The starting design is an antibody Fv that sits across two loop stretches of its target, an archaeal MIP18 family-like domain-containing protein. Every structure here is predicted, and every outcome comes from scoring a modelled interface rather than from measurement.

Target sequence: MTTLEDEVFSRLRSIRDPVSGAPAIPLLLTVNVQDLGDGLVRIVISPRDPYSPTLLSYAEAVKSVALKVAGVKKILIECRNHVMADLINMRLNQGP

Starting design: VH: EVKLQESGPGLVAPSQSLSITCTVSGFSLTSYFVNWVRQPPGKGLEWLGMISKDGNSNYNSALKSRLSISKDNSKSQVFLKMNSLQTDDTARYYCARVESKGGLPLMPYWGQGTSVTVSS VL: DIELTQSPASLAVSLGQRATISCRASKSLLLFGNYYLFWYQQKPGQPPKLLIYLASNRESGVPDRFWGSGSGTDFTLNIHPVEEEDAATYYCQHTYSSPLTFGAGTKLEIK

Predicted complex (target, then binder):
């Protein structure tokens, strides 16, 4: 039996480091996926590099990929363990 | 009244381990990242690694096989451990608080540093 | 790893004159519209003191005779007029990504 959390996590493994071609998860970042019900999914992202210059780009990719999973209607996304997390999270909440 | 103070062994023999404690006051380790930096005598500064407010550590890749950074939030202490010391590990070791001023990673607060000499 | 190349390694400047210190990064330090380049002053027996953040902003309490400029990969720290208390070693540093790296330092002497 596959949960929505498992399906989202499995789909996120398709995100690649463009330099190495390896999966970005868990090599560059870790994620925690929580199904909050009614199509609402929370994803918490923690980068391996707390100074990562690319965290925002990966977080945007995570949001985009997760929204394509059947049963997902809305994503709540939060980056942690980054020295600029507040700035990054503010930018993630701009726009649709 | 933000303060950081390093304490360490002073003199260490080659091949032994180094343990340094950074004791902080005036802020909580659950709210700030802490960097470790060293400076060999008469030379420049080298970043060693850091610990996040959530306790996740990140290391300079050149040294990561020998480094461990941890903390005890309740004691307001950050710990640096380095194994397999060589004479070129002789340096002054600093801890520094990472600020989140408007989301910017500043280091305006440093400890005085502790001198470590690796000598037989 | 991002290398920061400082020049000159040392300089001697007369009181009241301008000191100019260069830092060149091995790649652009641009992120979110800012350059993540910092300048520190270090006097003997003291920890480094933050002077300039994001290439051109003075830290609180730093006199306006210190100013930073630059873009992309090329940055400068200027001190004008130079005063006796400015005798120190100056380092550039970046926070663009791990590992954080410092320039090798520039020693300023007052002649």
């Amino acid at each position: 039996m596959t949960t929505l959390e498992d399906e989202v996590f499995s789909r996120l493994r398709s995100i690649r480091d463009p330099v190495s071609g390896a999966p970005a998860i868990p090599l560059l970042l870790t994620v925690n996926v929580q199904d909050l019900g009614d199509g609402l999914v929370r994803i918490v992202i923690s980068p391996r590099d707390p100074y990562s210059p690319t965290l925002l780009s990966y977080a945007e990719a995570v949001k985009s990929v997760a929204l394509k999973v059947a049963g997902v209607k809305k994503i709540l996304i939060e980056c942690r363990n980054h020295v600029m997390a507040d700035l990054i999270n503010m930018r993630l909440n701009q726009g649709p | 009244e933000v303060k950081l103070q390093e304490s360490g062994p002073g003199l260490v023999a080659p091949s032994q381990s180094l343990s340094i404690t950074c004791t902080v006051s005036g802020f909580s380790l659950t709210s700030y990242f802490v960097n470790w930096v060293r400076q060999p005598p008469g030379k420049g500064l080298e970043w060693l690694g850091m610990i996040s407010k959530d306790g996740n550590s990140n290391y300079n890749s050149a040294l990561k096989s020998r480094l461990s950074i941890s903390k005890d939030n309740s004691k307001s202490q950050v710990f640096l451990k380095m194994n397999s010391l060589q004479t070129d590990d002789t340096a002054r070791y600093y801890c520094a608080r990472v600020e989140s001023k408007g989301g910017l990673p500043l280091m305006p607060y440093w400890g005085q540093g502790t001198s470590v000499t690796v000598s037989s | 790893d991002i290398e920061l190349t400082q020049s000159p390694a040392s300089l001697a400047v007369s009181l009241g004159q301008r000191a100019t210190i260069s830092c060149r990064a091995s790649k652009s330090l641009l992120l979110f519209g800012n350059y993540y380049l910092f300048w520190y002053q270090q006097k003997p027996g003291q920890p480094p003191k933050l002077l300039i953040y994001l290439a051109s902003n003075r830290e609180s309490g730093v006199p306006d005779r210190f100013w930073g400029s630059g873009s992309g990969t090329d940055f400068t720290l200027n001190i004008h007029p130079v005063e006796e208390e400015d005798a120190a070693t100056y380092y550039c540093q970046h926070t663009y990504s791990s590992p954080l790296t410092f320039g090798a330092g520039t020693k300023l002497e007052i002649k």

Numbering is sequential along each chain. Binder residues carry the label VH or VL, and unlabelled residues belong to the target. On the first stretch, Tyr51 hydrogen-bonds to VH Asn35 and lies among VH Met50, VH Pro105, VL Thr95 and VL Leu100, while VL also meets Asp49 and Pro53. On the second, CDR-H2 gathers around Asn81, and VH Phe33 lies along Asn81, His82 and Val83.

The first design carries VH p.Asp54Glu in CDR-H2 and ranks higher than the start. Aspartate only rests against Asn81, whereas glutamate also reaches Arg80 and hydrogen-bonds to the Asn81 backbone. The extra methylene probably supplies the reach. Nearby, VH Lys53 gains a salt bridge to Asp86 and VH Ser52 settles against Asn81, though VH Asn56 loses its hydrogen bond there. This becomes the working design.

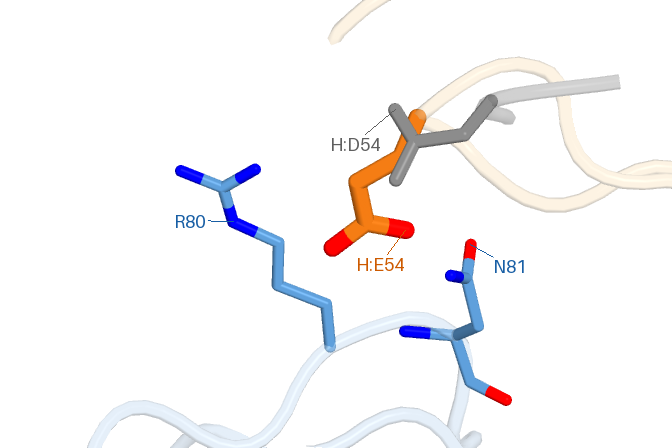
VH p.Asp54Glu beside Arg80 and Asn81, with the old side chain gray, the new one orange and target residues blue. Here and below, any dashes link polar atoms that lie close in one sampled model; the description keeps to bonds found in a majority of the models.

With VH p.Asn35Ile in CDR-H1, the design scores far below the working design. Asparagine hydrogen-bonds to Tyr51, which an isoleucine side chain cannot do. Losing that polar partner is a plausible cause, but the mutant cannot be placed reliably on the target, so its contacts are unknown. The asparagine stays.

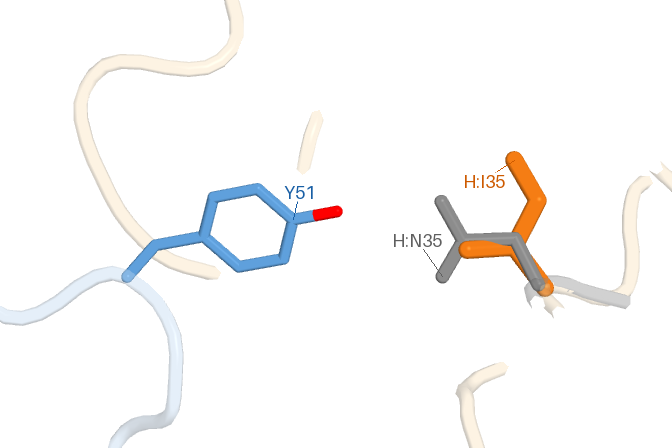
VH p.Asn35Ile shown with Tyr51 of the target.

Combining VH p.Asn58Leu in CDR-H2 with VH p.Leu106Ile in CDR-H3 gives a design that ranks far lower. VH Leu58 still touches Pro50 but lacks the asparagine's hydrogen bond to the Arg48 backbone. Packing also lapses between VH Ser52 and Asn81 and between VH Val98 and Val83. Neither residue at VH 106 contacts the target steadily, yet an indirect effect cannot be excluded. Both mutations are dropped.

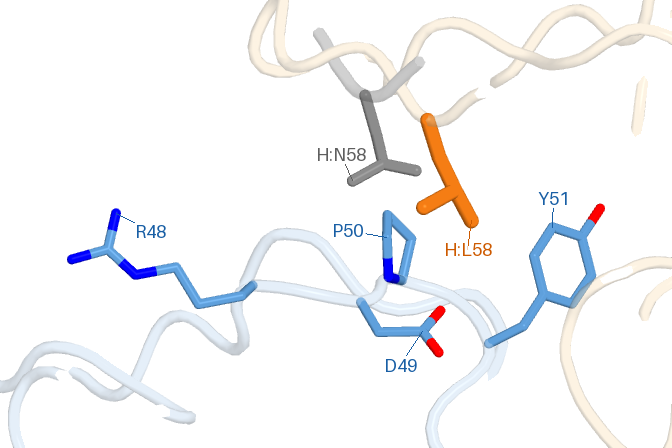
VH p.Asn58Leu beside Arg48, Asp49, Pro50 and Tyr51.

A design with VH p.Phe33Tyr in CDR-H1 ranks lower. Tyrosine keeps the ring's contacts with Asn81, His82 and Val83 and adds hydrogen bonds to the backbone of the first two, while VH Val98 leaves Val83. These contacts do not readily explain the decline. Burying a hydroxyl means stripping away its water, which may cost more than the new bonds repay. Phenylalanine is retained.

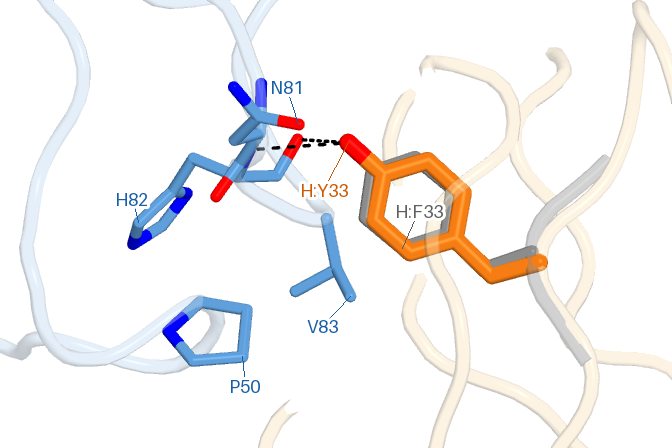
VH p.Phe33Tyr with Pro50, Asn81, His82 and Val83.

In CDR-L3, VL p.Leu100Phe puts the score far below that of the working design. Leucine lies against Tyr51, and with phenylalanine the prediction finds no dependable arrangement of the complex. A larger, rigid ring may crowd the space around that tyrosine, though this is only an inference. The mutation is discarded.

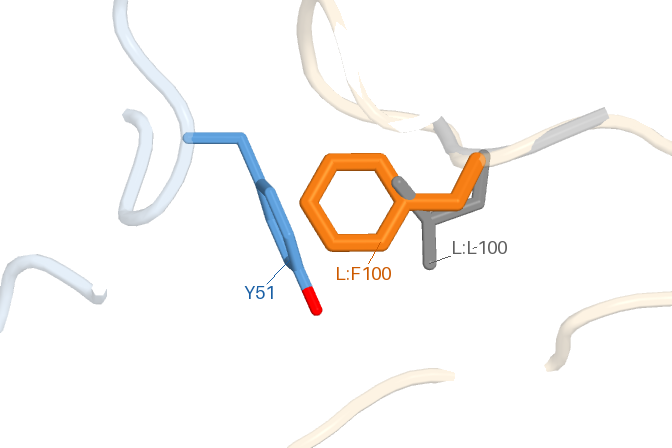
VL p.Leu100Phe near Tyr51, with the variant laid onto the earlier design's pose.

Also in CDR-L3, VL p.Thr95Ser scores above the working design. Threonine and serine both touch Tyr51, and the only other change is the loss of the VH Val98 contact with Val83, so the contacts leave the gain unexplained. Serine keeps the hydroxyl and sheds a methyl group, perhaps easing the fit around the tyrosine. The mutation joins VH Glu54 in the working design.

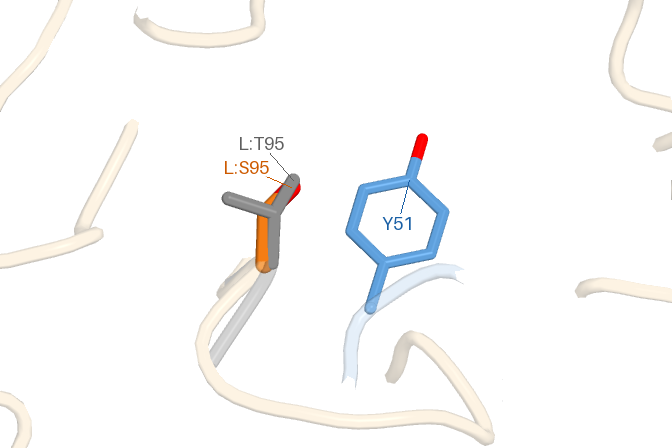
VL p.Thr95Ser next to Tyr51.

The design ranks lower when VH p.Lys53Asn is introduced in CDR-H2. Lysine forms a salt bridge with Asp86, while the shorter, neutral asparagine only grazes Asn81. VH Glu54 trades its bond to the Asn81 backbone for one to the side chain and gains a salt bridge to Arg80, and VL Phe32 reaches Leu87. However, VH Ser52 and VH Pro105 lose packing against Asn81 and Tyr51, respectively. The rearrangement apparently fails to make up for the lost charge pair, and lysine stays.

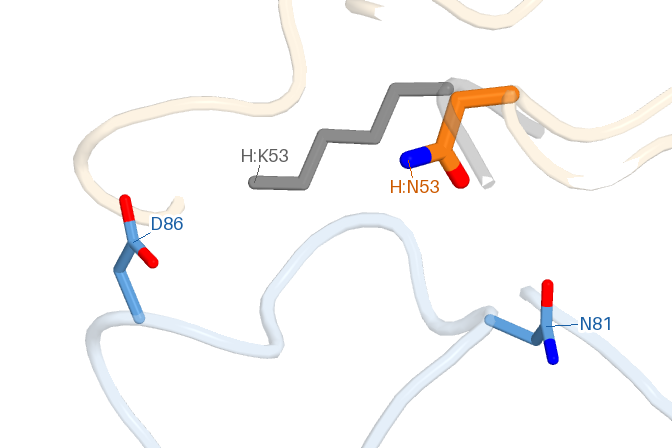
VH p.Lys53Asn with Asn81 and Asp86.

VH p.Phe33Leu yields a design that ranks far lower, and it is not kept. Where the ring spans Asn81, His82 and Val83, leucine reaches only Val83. VH Met50 also loses Tyr51 and VH Glu54 its packing against Asn81, although VH Asn56 regains its hydrogen bond. Together with the tyrosine result, this suggests a site suited to a broad, flat, wholly nonpolar ring.

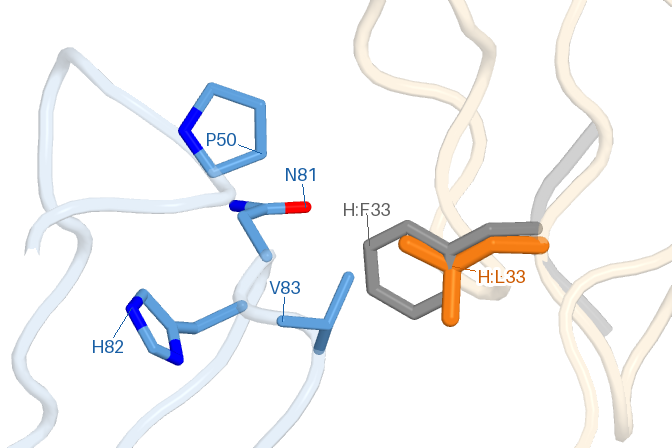
VH p.Phe33Leu beside Pro50, Asn81, His82 and Val83.

A design pairing VH p.Asn58Phe with VL p.Phe32Leu in CDR-L1 ranks higher. VH Phe58 gives up the hydrogen bond to the Arg48 backbone but lies across Arg48, Pro50 and Asn81, bridging both target stretches, and VH Asn56 bonds to Asn81 again. VL Leu32 keeps the contact with Leu56 and loses that with Met84. The bridging ring is an attractive explanation, but neither mutation is tested alone. Both enter the working design.

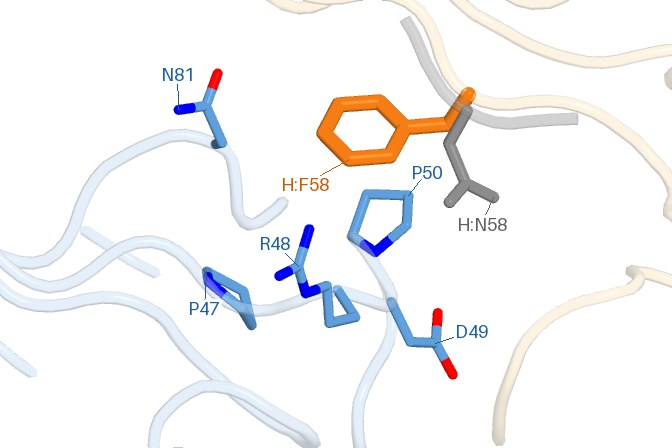
VH p.Asn58Phe with Pro47, Arg48, Asp49, Pro50 and Asn81.

With VH p.Asn56Asp in CDR-H2, the ranking is about unchanged. Both side chains rest against Asn81 and hydrogen-bond to it, although VH Glu54 loses its packing there. The two are similar in shape and both can accept a hydrogen bond, which may be why the added charge is tolerated. The working design keeps asparagine.

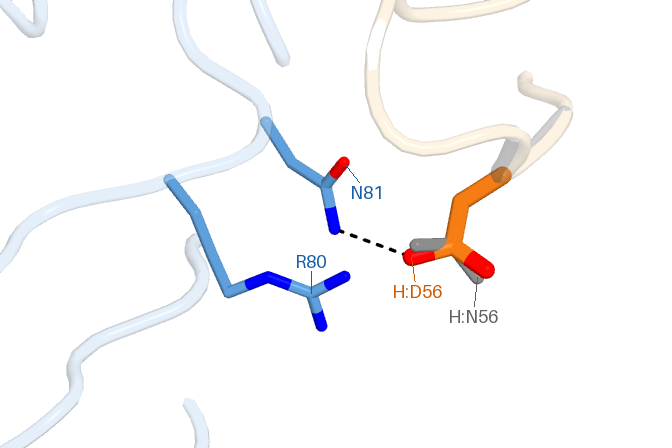
VH p.Asn56Asp near Arg80 and Asn81.

Together, VH p.Glu54Asp and VH p.Phe58Asn score far below the working design. Both restore starting residues. Aspartate loses the backbone hydrogen bond and merely brushes Arg80 and Asn81, while asparagine retains only Pro50. The salt bridge from VH Lys53 to Asp86 disappears, although VL Leu32 picks up Arg91. The result supports the larger CDR-H2 residues as a pair, without separating their contributions, and both remain.

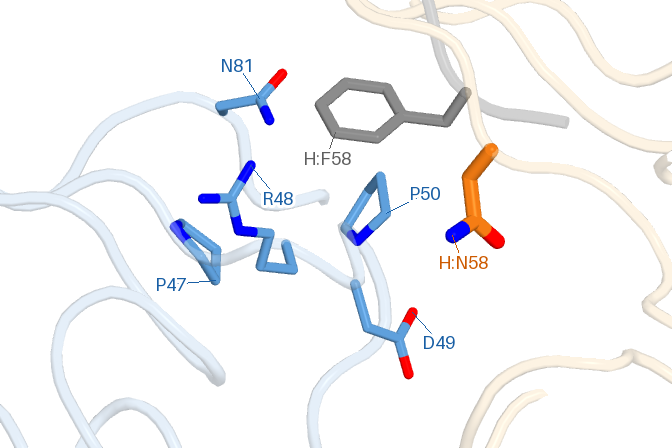
VH p.Phe58Asn beside Pro47, Arg48, Asp49, Pro50 and Asn81.

VL p.Leu32Ala leaves the design roughly level with the working design. Leucine touches Leu56 on a target helix, whereas alanine makes no lasting contact. This hydrophobic contact therefore seems to contribute little, a reminder that touching the target does not make a residue essential. Leucine is kept.

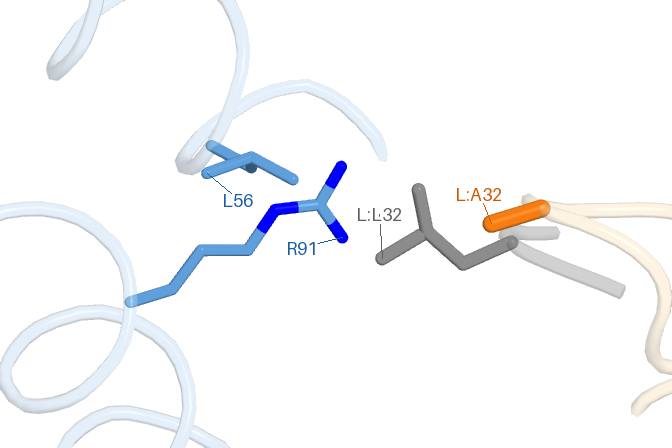
VL p.Leu32Ala with Leu56 and Arg91.

A design carrying VL p.Ser97Arg in CDR-L3 scores about the same. Serine and arginine each lie against Pro53, and the new positive charge forms no salt bridge, even with Asp49 in the same target loop. The position probably has room for a long side chain without rewarding it. Serine stays.

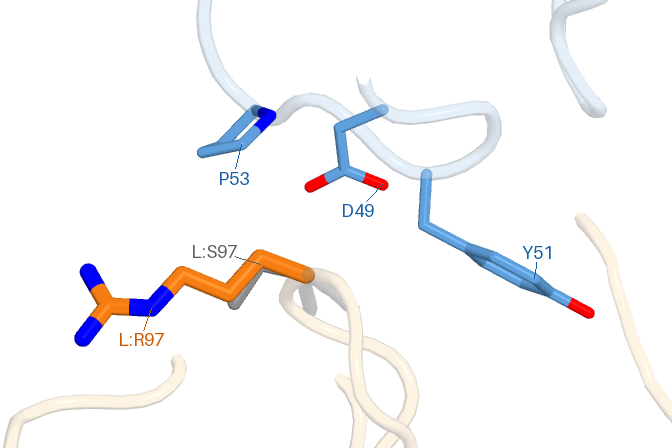
VL p.Ser97Arg near Asp49, Tyr51 and Pro53.

When VH p.Phe58Val is combined with VH p.Gly103Thr in CDR-H3, the design ranks far lower. Valine holds Pro50 but not Arg48 or Asn81, and VH Asn56 loses its hydrogen bond to Asn81. Threonine settles against Leu87, where glycine only skims Val83, Met84 and Leu87. Losing the bridging ring may be responsible, but replacing a flexible glycine could also strain the loop. Neither mutation is adopted.

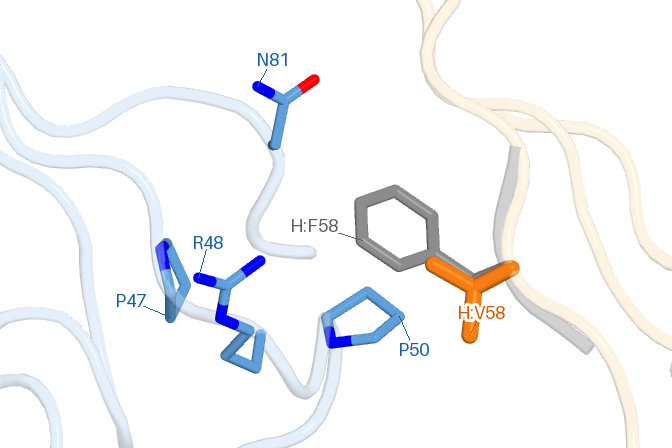
VH p.Phe58Val with Pro47, Arg48, Pro50 and Asn81.

In CDR-L1, VL p.Leu31Val makes no clear difference to the ranking. Valine meets Pro53 as leucine does, although VL Ser97 loses its own contact with that proline. A smaller aliphatic side chain appears sufficient here, but the working design retains leucine.

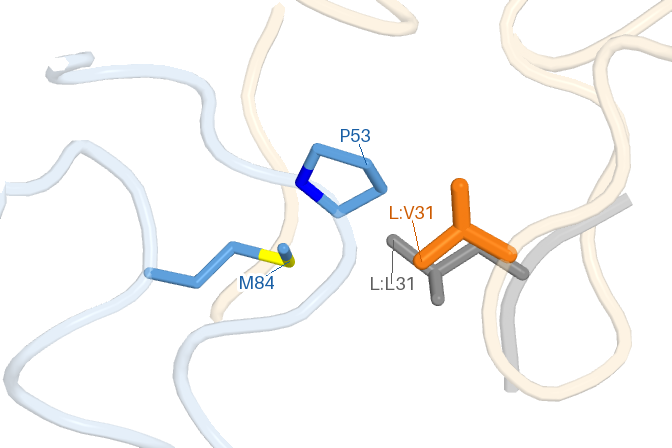
VL p.Leu31Val beside Pro53 and Met84.

The combination of VH p.Phe33Gly and VH p.Glu54Asn scores far below the working design. Glycine has no side chain to cover Asn81, His82 and Val83. Asparagine preserves the Arg80 contact and the bond to the Asn81 backbone, but no longer packs against Asn81. Removing the ring is the likelier cause, given the earlier result with leucine, though the effects are not separated here. Both mutations are set aside.

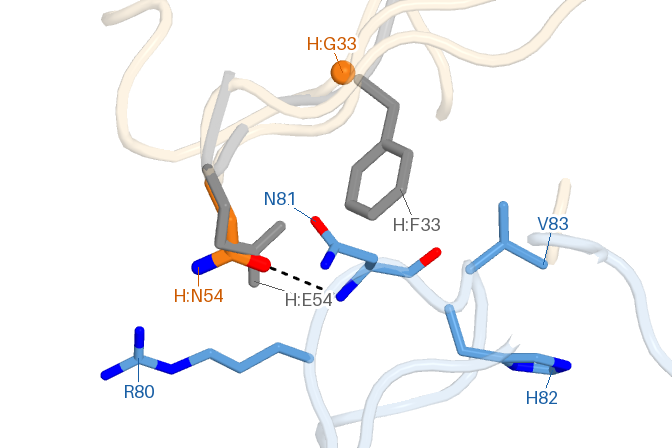
VH p.Glu54Asn and VH p.Phe33Gly with Arg80, Asn81, His82 and Val83.

With VH p.Ser52Lys in CDR-H2 and VL p.Ser95Asp, the design ranks lower. Lysine touches Pro50 and Asn81 but lacks the serine's hydrogen bond to Asn81, and VH Asn56 and VH Phe58 stop packing against that residue. VH Phe58 gains Asp49, and VH Leu104 gains Met84. VL Asp95 still meets Tyr51. Crowding around Asn81, a charge beside the tyrosine ring, or both could explain the decline. Neither mutation is carried forward.

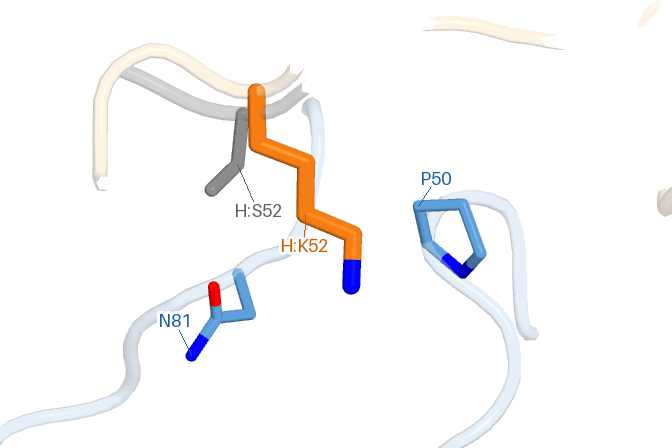
VH p.Ser52Lys next to Pro50 and Asn81.

The best design overall carries VH p.Asp54Glu, VH p.Asn58Phe, VL p.Phe32Leu and VL p.Thr95Ser. It ranks far higher than the start, and its interface is predicted with confidence.

Final design: VH: EVKLQESGPGLVAPSQSLSITCTVSGFSLTSYFVNWVRQPPGKGLEWLGMISKEGNSFYNSALKSRLSISKDNSKSQVFLKMNSLQTDDTARYYCARVESKGGLPLMPYWGQGTSVTVSS VL: DIELTQSPASLAVSLGQRATISCRASKSLLLLGNYYLFWYQQKPGQPPKLLIYLASNRESGVPDRFWGSGSGTDFTLNIHPVEEEDAATYYCQHSYSSPLTFGAGTKLEIK

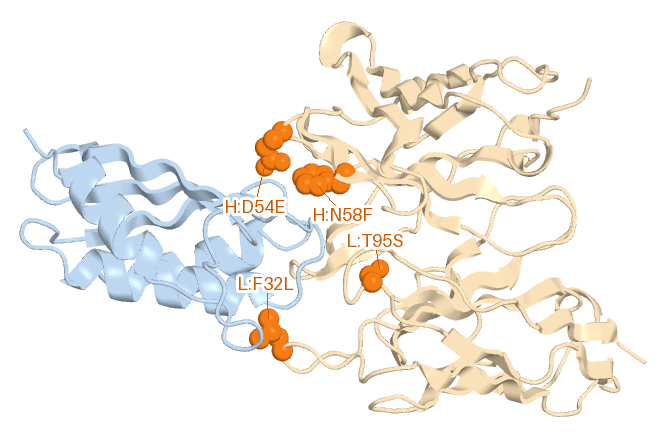
The whole final complex, with the target pale blue, the binder pale orange and side chains that differ from the start as orange spheres.

Against this target, the predictions favor a binder that closely fits both Tyr51 and the loop around Asn81. At Tyr51, they favor a hydrogen-bonding asparagine at VH 35, leucine at VL 100 and a small serine at VL 95. Around Asn81, they favor phenylalanine at VH 33, the reach of glutamate at VH 54, and lysine at VH 53 to pair with Asp86. A bridging aromatic ring at VH 58 and a small hydrogen-bonding residue at VH 52 also appear preferred, though that evidence comes only from paired mutations.

VH 56, VL 31, VL 32 and VL 97 tolerate the single substitutions tried. The changes to avoid, on these predictions, are shrinking or hydroxylating the ring at VH 33, removing the positive charge at VH 53, making VH 35 nonpolar, enlarging VL 100 and, less certainly, placing an aliphatic side chain at VH 58.